# Nanobody design against octopus dynein light chain

The target is a dynein light chain from Octopus, and the binder is a 122-residue nanobody (VHH).

Target sequence: MAEPTEKKEAEQKAALPGYALVKYSDMVPEMKTETLELVIVACEKFVDNNELAARSIKEAMDKKFKGRWHVVVGEGFGFEITYELHKLLYLFFGGNLAILIWNM

Starting nanobody: QVQLQESGGGLVQAGDSLRLSCTTSGSTFSSYLFGWFRQAPGEEREFGASIGITGRTYYADSVKGRFTISRDNAKNTVYLQMNSLKAEDTAVYYCAARYAWVSPGDTRFAYWGQGTQVTVSS

Computed backbone of the complex, before any changes:
Amino acid sequence: MAEPTEKKEAEQKAALPGYALVKYSDMVPEMKTETLELVIVACEKFVDNNELAARSIKEAMDKKFKGRWHVVVGEGFGFEITYELHKLLYLFFGGNLAILIWNM
Amino acid sequence: QVQLQESGGGLVQAGDSLRLSCTTSGSTFSSYLFGWFRQAPGEEREFGASIGITGRTYYADSVKGRFTISRDNAKNTVYLQMNSLKAEDTAVYYCAARYAWVSPGDTRFAYWGQGTQVTVSS
């Protein structure tokens, strides 16, 4: 079977803008949409700086929705948390970058 | 529910510049990622350039430095500025769009325009 050429794969990986794949959320629709927009903007702005991306998301969430939000940005982690009902979003950005957002 | 229409193609000479436009209809332009692809006769469609919701851009090596993608959210339009055109840039150029996020059960997929012909003569 033929495999993709090295050049074509590299161009596709380098060229694709990150998009978000939501794995799980119980947020109401308006909150979910606004949170996703904040996440995507932060991840596009702070490429290769997970700490700044997480800080940016948390600050925006604390301001917009009030409360104490928590954010993890990284690769290759599992989680198990207690969170306030309707205040959880878990997604992947750009394939490998996981973002976990909750209120408690 | 995005419809895309390319314009601005034509016949130019090597070394010339040309600007393509992609006008969208439908809602939520600002939540879409856009790209330009091209297809020469008898070849597979290939990636040229793309632009994210914040304006971050990506380019294929074959056009990097010569092509510039941009977006104007107020006009619902994406542009491709093509400079220093070469004969090998001859192709049908397609605008494409993809929603910036997907959820389980979401069927939003890439949308394609009908294409605009660019012909570069030597």
């Amino acid at each position: 079977m033929a495999e993709p050429t090295e050049k074509k794969e590299a161009e596709q990986k380098a060229a694709l803008p990150g998009y978000a794949l939501v794995k799980y959320s119980d947020m109401v629709p308006e909150m979910k949409t606004e949170t996703l927009e904040l996440v995507i903007v932060a991840c596009e702005k702070f490429v290769d700086n997970n700490e700044l991306a997480a800080r940016s998301i948390k600050e925006a969430m604390d301001k917009k929705f009030k409360g104490r939000w928590h954010v993890v940005v990284g690769e290759g982690f599992g989680f198990e948390i207690t969170y306030e009902l309707h205040k959880l979003l878990y997604l992947f950005f750009g394939g490998n970058l996981a973002i976990l957002i909750w209120n408690m | 529910q995005v419809q895309l229409q390319e314009s601005g193609g034509g016949l130019v000479q090597a070394g010339d510049s040309l600007r393509l436009s992609c006008t969208t209809s439908g809602s939520t332009f600002s939540s879409y990622l856009f790209g330009w692809f091209r297809q020469a006769p008898g070849e597979e469609r290939e990636f040229g350039a793309s632009i994210g919701i914040t304006g971050r851009t990506y380019y294929a090596d074959s056009v990097k430095g010569r092509f510039t993608i941009s977006r104007d959210n107020a006009k619902n339009t994406v542009y491709l500025q093509m400079n220093s055109l070469k004969a090998e840039d001859t192709a049908v150029y397609y605008c494409a769009a993809r929603y910036a996020w997907v959820s389980p059960g979401d069927t939003r997929f890439a949308y394609w325009g009908q294409g605009t012909q660019v012909t570069v003569s030597s």

The site spans the target's N-terminal segment (Q12 to Y19), a strand (A20 to Y24), and a helix (K32 to K45) with the loop residue V47 just beyond it. Numbering is sequential along each chain and follows no antibody scheme.

All structures and effects on binding described here are computed, not measured. Each variant carries substitutions in the nanobody and is compared with the baseline, the best design up to that point.

## CDR2 and the tip of CDR3

I53→R replaces a CDR2 residue that packs against target I40 and hydrogen-bonds through its backbone to target E44. Introduced into the baseline, it produces a large loss in predicted binding. No reliable pose emerges. Despite the nearby glutamates, the surface at target I40 probably suits a compact hydrophobic side chain better than a long, charged one.

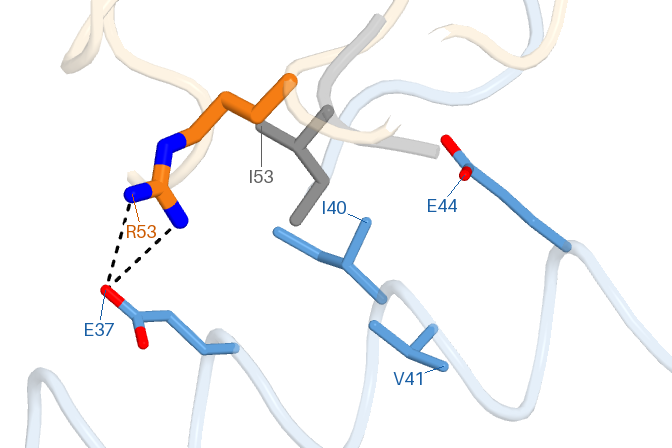
I53→R near target E37, I40, V41 and E44, with the old side chain gray, the new one orange and target residues blue. Only one of the repeated predictions is pictured each time, with dashes for its possible hydrogen bonds; the discussion ignores those that don't recur across predictions.

Y58→Q and P104→W change a CDR2 tyrosine resting on target P17 and a CDR3 proline resting on target V22. For this variant, predicted binding deteriorates. Its placement is uncertain, and either the lost aromatic ring or the added bulk could be responsible.

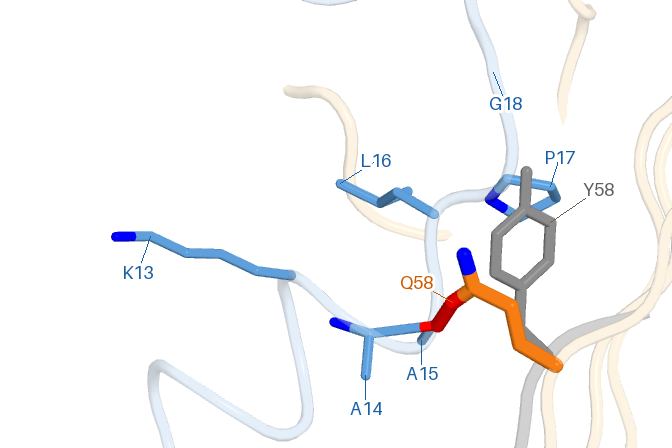
Y58→Q beside target K13 to G18.

S103→L replaces a CDR3 serine that hydrogen-bonds to target K32. Our model estimates that it boosts binding. The leucine packs against target V22, while binder L33 and S50 lose their packing on target P17. Covering a nonpolar patch of the strand is plausibly worth more than a hydrogen bond to a flexible lysine. S103→L joins the baseline.

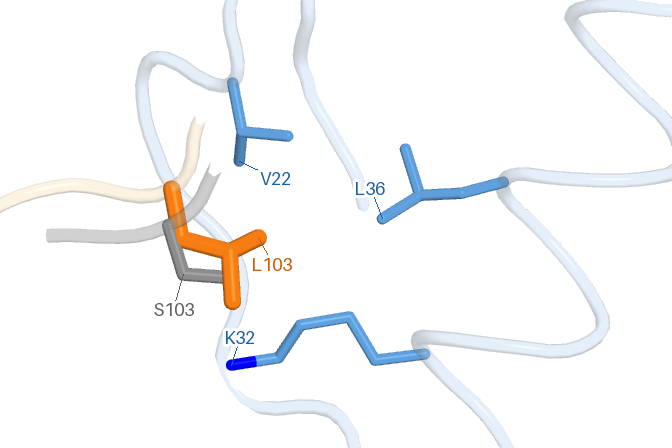
S103→L with target V22, K32 and L36, the old binder overlaid on the new pose.

## Between the target's helix and N-terminal loop

L33→N and W101→Y alter a CDR1 leucine, now against target Y19, and a CDR3 tryptophan lying across target A20, T33, L36, E37 and I40. Together they produce a large predicted loss in binding. The complex cannot be placed with confidence. Both substitutions reduce hydrophobic surface, and tyrosine may fill the space between strand and helix less well, but their effects cannot be separated.

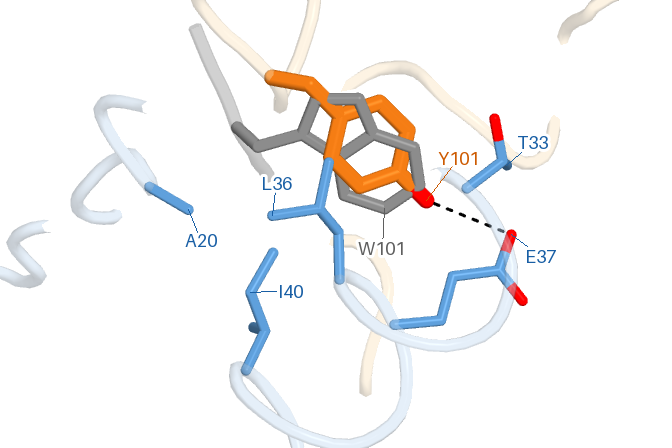
W101→Y among target A20, T33, L36, E37 and I40.

S50→E changes a CDR2 serine that only grazes target L16 and P17. For this variant, modelled binding deteriorates sharply. There is no dependable pose to inspect. A likely explanation is that glutamate brings both bulk and an unpaired charge into a tight, nonpolar spot.

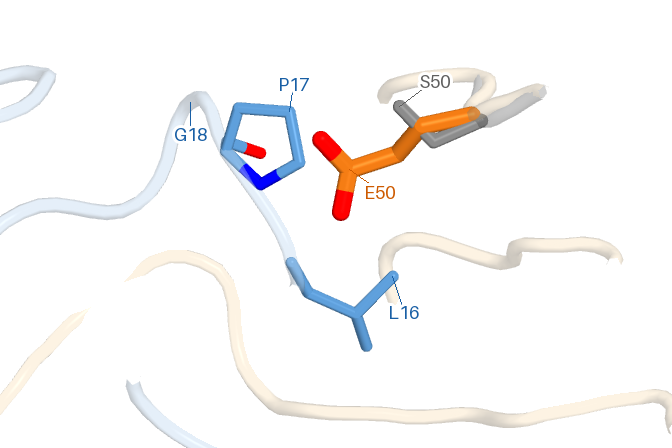
S50→E near target L16, P17 and G18, the variant overlaid on the earlier pose.

L33→Q and R98→K replace the leucine on target Y19 and a CDR3 arginine that packs against target L16 and Y19. Our model estimates that the pair greatly diminishes binding. The pose is unresolved. Glutamine makes position 33 polar, and lysine keeps the charge at 98 but lacks arginine's flat, hydrogen-bonding guanidinium group. Either could matter.

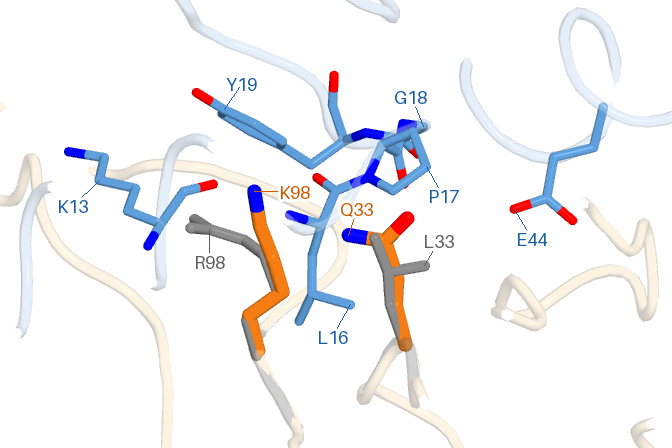
L33→Q and R98→K with target K13, L16 to Y19 and E44, the variant overlaid on the earlier pose.

## CDR2 along the helix and loop

T54→W replaces a threonine that packs against target V41 and E44 and hydrogen-bonds to E44 through both backbone and side chain. Introduced into the baseline, it produces a large drop in predicted binding. No convincing pose is found. Tryptophan removes the hydroxyl and is probably too large to sit so close to the helix.

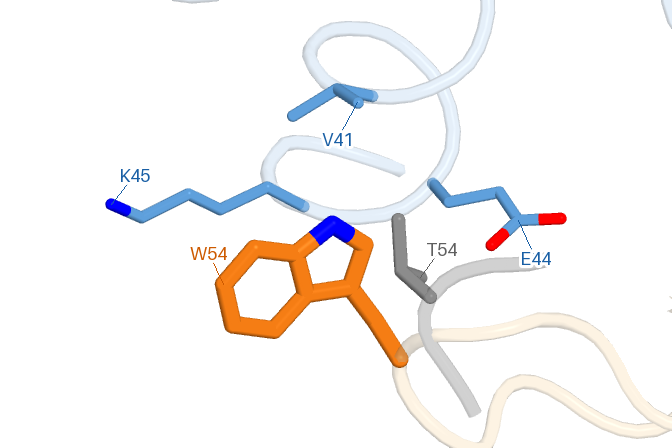
T54→W beside target V41, E44 and K45.

Y58→P removes the ring that lies on target P17. For this variant, binding is expected to deteriorate severely. The binder's position is uncertain. Beyond giving up the aromatic contact, proline lacks a backbone NH and may distort the nanobody strand that follows the CDR2 turn.

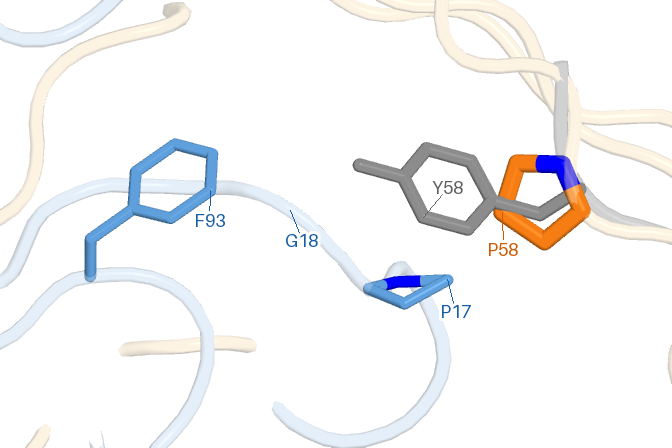
Y58→P with target P17, G18 and F93, the variant overlaid on the earlier pose.

I53→N and T54→R change the neighbors that together contact target I40, V41 and E44. Our model estimates that they strongly diminish binding. No trustworthy pose results, so there is no evidence that arginine pairs with target E44. As with the single substitutions here, the loss may reflect a need for compact, branched side chains.

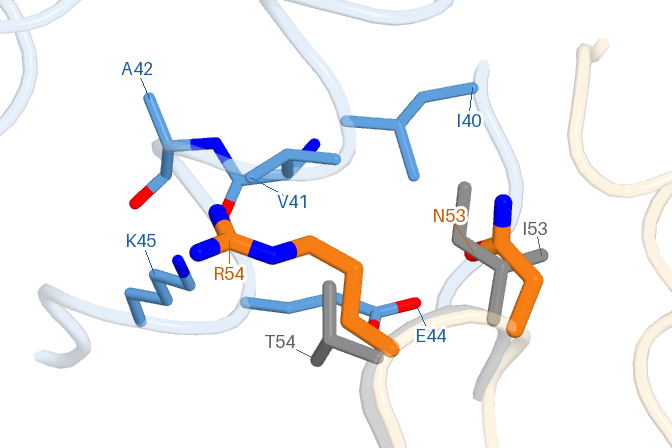
T54→R and I53→N near target I40, V41, A42, E44 and K45, the variant overlaid on the earlier pose.

R56→Q replaces a CDR2 arginine that packs against target V47. In the baseline, it produces a large computed loss in binding. The model settles on no clear pose. Glutamine is shorter and neutral, so it may lose both the reach to target V47 and an attraction to nearby target E44.

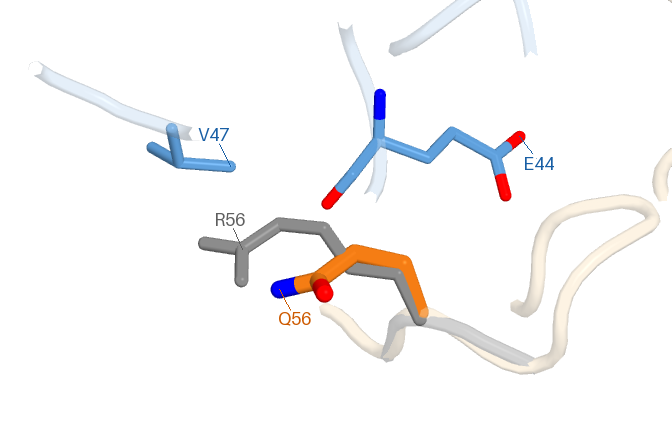
R56→Q with target E44 and V47, the variant overlaid on the earlier pose.

S50→T adds a methyl group to the serine that brushes target L16 and P17. For this variant, predicted binding deteriorates greatly. Threonine packs on both residues and hydrogen-bonds to the backbone of target A15, but binder I53 loses its backbone hydrogen bond to target E44. Taken with S50→E, this suggests that extra bulk here unsettles CDR2, even when local contacts look better.

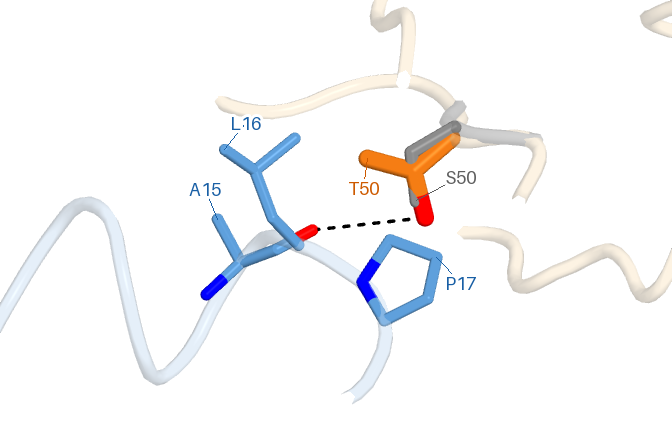
S50→T with target A15, L16 and P17, the old binder overlaid on the new pose.

## CDR3 and CDR1 around the edges of the site

R108→L replaces a CDR3 arginine with no persistent target contact. Our model estimates that it boosts binding. The leucine packs against target K13 and Y19, and binder R98 gains a hydrogen bond to the backbone of target Q12. Leucine probably suits the tyrosine ring and the lysine's aliphatic stem, while removing a like charge from beside that lysine. R108→L is carried forward.

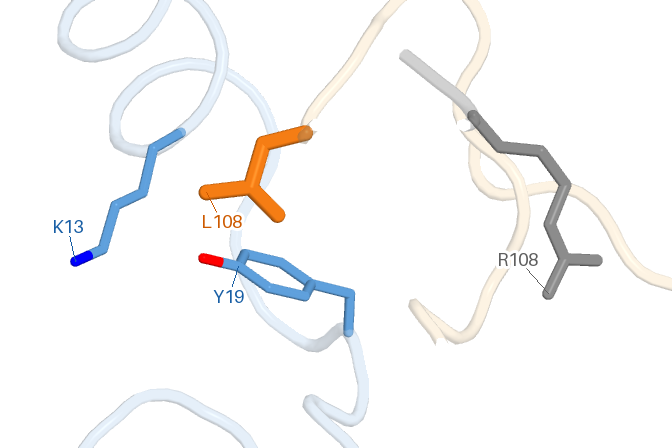
R108→L with target K13 and Y19, the old binder overlaid on the new pose.

P104→A changes the proline lying against target V22. Introduced into the baseline, it produces a loss in predicted binding. Alanine forms a backbone-to-backbone hydrogen bond with target V22 and packs on target K23, and binder W112 picks up target Q12. These gains do not explain the result, though proline's rigidity may help hold CDR3 in shape.

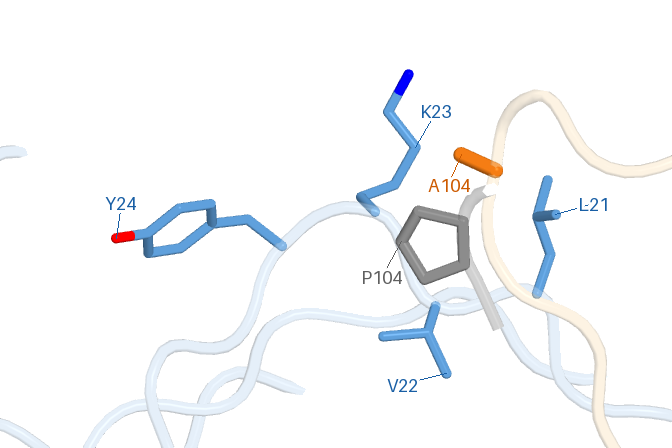
P104→A beside target L21, V22, K23 and Y24.

S31→R and T107→A replace a CDR1 serine hydrogen-bonded to target E37 and a CDR3 threonine with no lasting target contact. For this variant, predicted binding improves. Arginine forms a salt bridge with target E37, while alanine remains out of steady contact. The charge pairing is a plausible cause, but neither substitution is tested alone. Both enter the baseline.

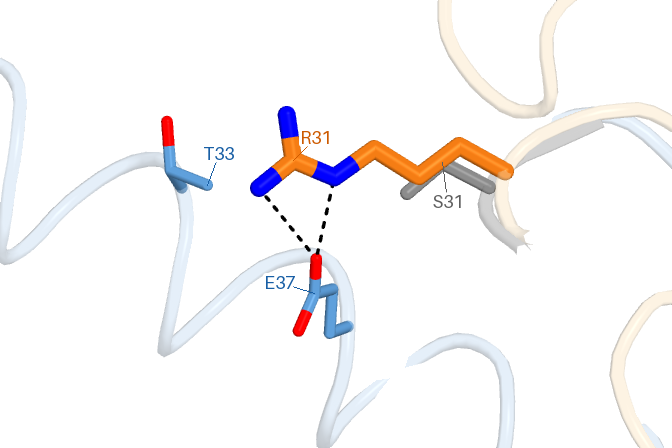
S31→R with target T33 and E37.

## CDR3 against the strand and N-terminal segment

L103→G and L108→W replace the leucine on target V22 and the leucine on target K13 and Y19. Our model estimates that they greatly diminish binding. Glycine only skims target L21 and V22, and tryptophan retains target Y19 but not K13. Binder R98 loses a hydrogen bond to the backbone of target A15, although binder Y58 and P104 gain packing on target P17 and K23, respectively. Lost hydrophobic cover, a looser loop and an oversized ring may each contribute.

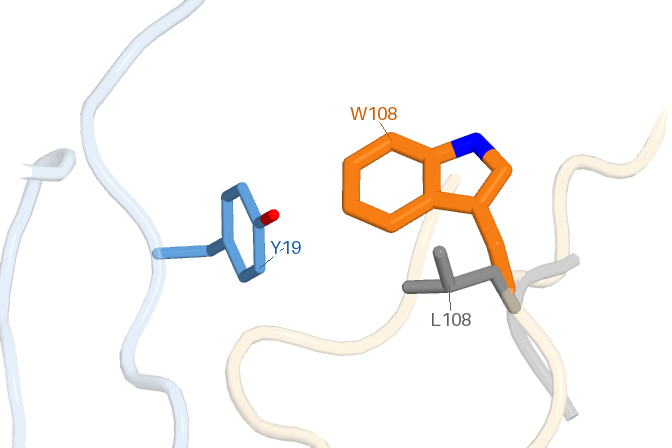
L108→W with target Y19, the old binder overlaid on the new pose.

A97→I and L108→P change an alanine marginally touching target L16 and the leucine against target K13 and Y19. Together they produce a predicted loss in binding. The pose shifts: proline packs on target E11 and forms a backbone hydrogen bond with it, while isoleucine still only grazes target L16. Binder F47 and Y58 gain target P17, and binder W112 gains target A14. However, binder F37 leaves target A15, and binder R98 loses its hydrogen bonds to target Q12 and A15. The new arrangement apparently does not repay those losses.

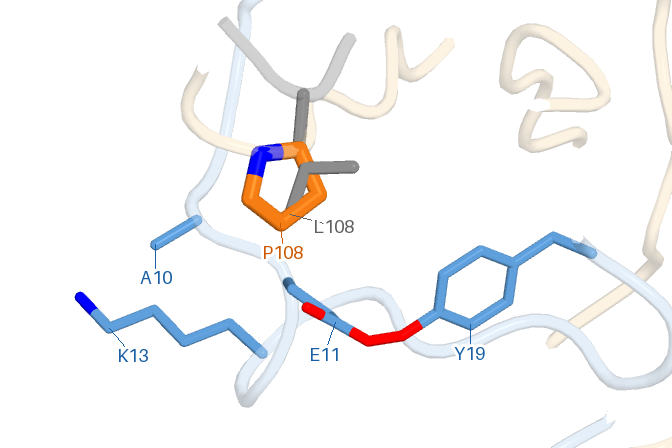
L108→P with target A10, E11, K13 and Y19.

V102→I enlarges a valine that packs against target Y19 and L21 and pairs its backbone with target A20 and V22. For this variant, modelled binding deteriorates. Isoleucine keeps these contacts, and binder Y58 and W112 gain target P17 and E9. Yet binder R56 stops packing on target E44, binder L108 leaves target K13, and binder R98 loses its bond to target A15. The extra carbon may nudge a snug fit enough to disturb distant contacts.

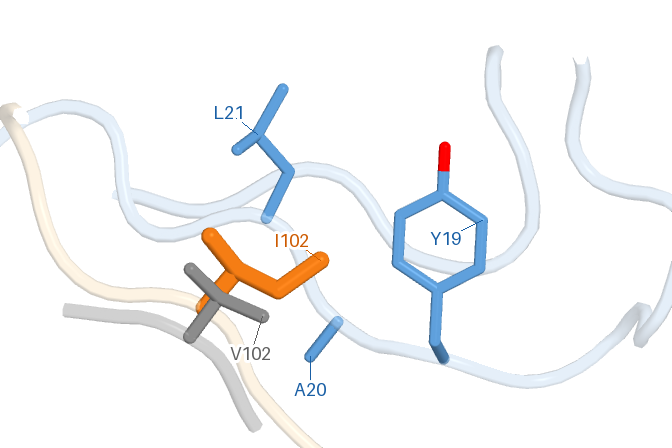
V102→I with target Y19, A20 and L21.

Y99→R replaces a CDR3 tyrosine that scarcely reaches target Y19. Our model estimates that it sharply diminishes binding. Arginine makes equally little contact. Binder Y58 gains target P17, but binder I53 loses its hydrogen bond to target E44, binder R56 its packing there, and binder R98 its bond to target Q12. Direct contact cannot account for this, so the tyrosine may instead support the binder's own loops.

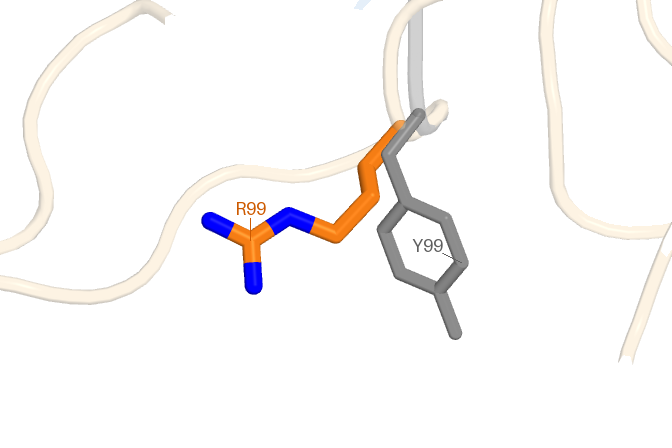
Y99→R, with no target residue close enough to be drawn.

R56→K and A100→R replace an arginine that now packs on target E44 and V47 and hydrogen-bonds to the E44 backbone, and an alanine whose backbone pairs with target A20. Introduced into the baseline, they produce a large predicted loss in binding. No reliable pose is obtained. Lysine may not reproduce arginine's contacts, and a long side chain at 100 may crowd the strand pairing, but the cause is not isolated.

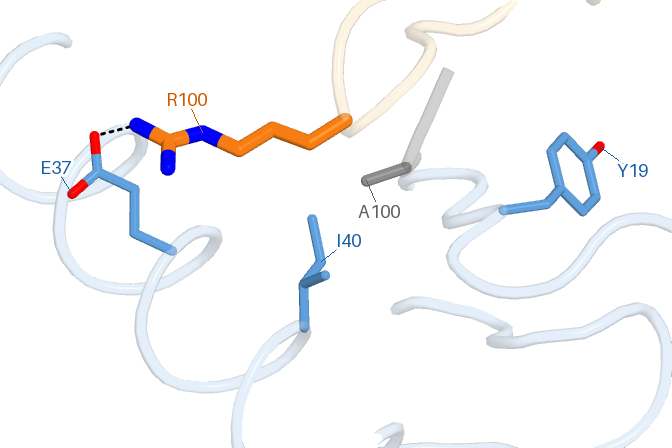
A100→R near target Y19, E37 and I40.

## What the target wants from a binder

The best design overall carries S31→R, S103→L, T107→A and R108→L. Its predicted binding is far better than that of the starting nanobody, and its interface is modelled with confidence.

Final nanobody: QVQLQESGGGLVQAGDSLRLSCTTSGSTFSRYLFGWFRQAPGEEREFGASIGITGRTYYADSVKGRFTISRDNAKNTVYLQMNSLKAEDTAVYYCAARYAWVLPGDALFAYWGQGTQVTVSS

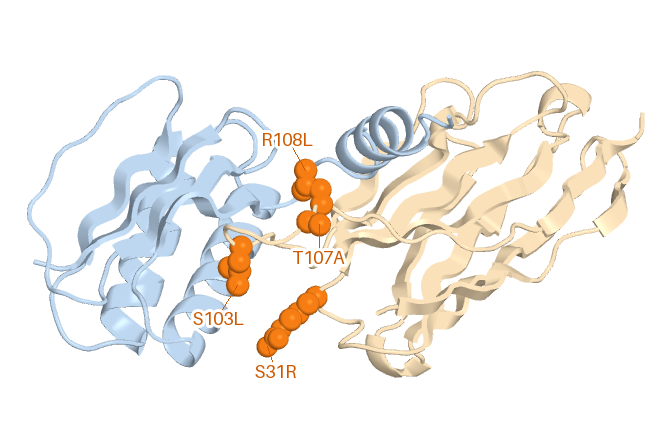
The whole final complex, with the target pale blue, the binder pale orange and side chains that differ from the start as orange spheres.

The predictions favor a CDR3 that pairs its backbone with the target strand through a small A100 and a snug V102, while the large ring of W101 lies between strand and helix. They favor leucine at 103 over target V22 and at 108 against target K13 and Y19, with proline kept at 104. Binder R98 hydrogen-bonds to the backbone of target Q12, A15 and L16, and a hydrophobic L33 rests on target G18 and Y19. Support for the choices at 33, 98, 100 and 101 comes only from their contacts and from paired substitutions.

Along the helix, the predictions favor hydrophobic I53 on target I40, the small hydroxyl-bearing T54 at target E44, and arginine at 56 reaching target E44 and V47. The best design also sets arginine at 31 opposite target E37.

They disfavor extra bulk at 50, 54 and 102, arginine at 53, proline at 58, and trading Y99 for arginine despite its slight contact. A new contact is not enough by itself, since several variants add one and still lose predicted binding, often while giving up hydrogen bonds elsewhere.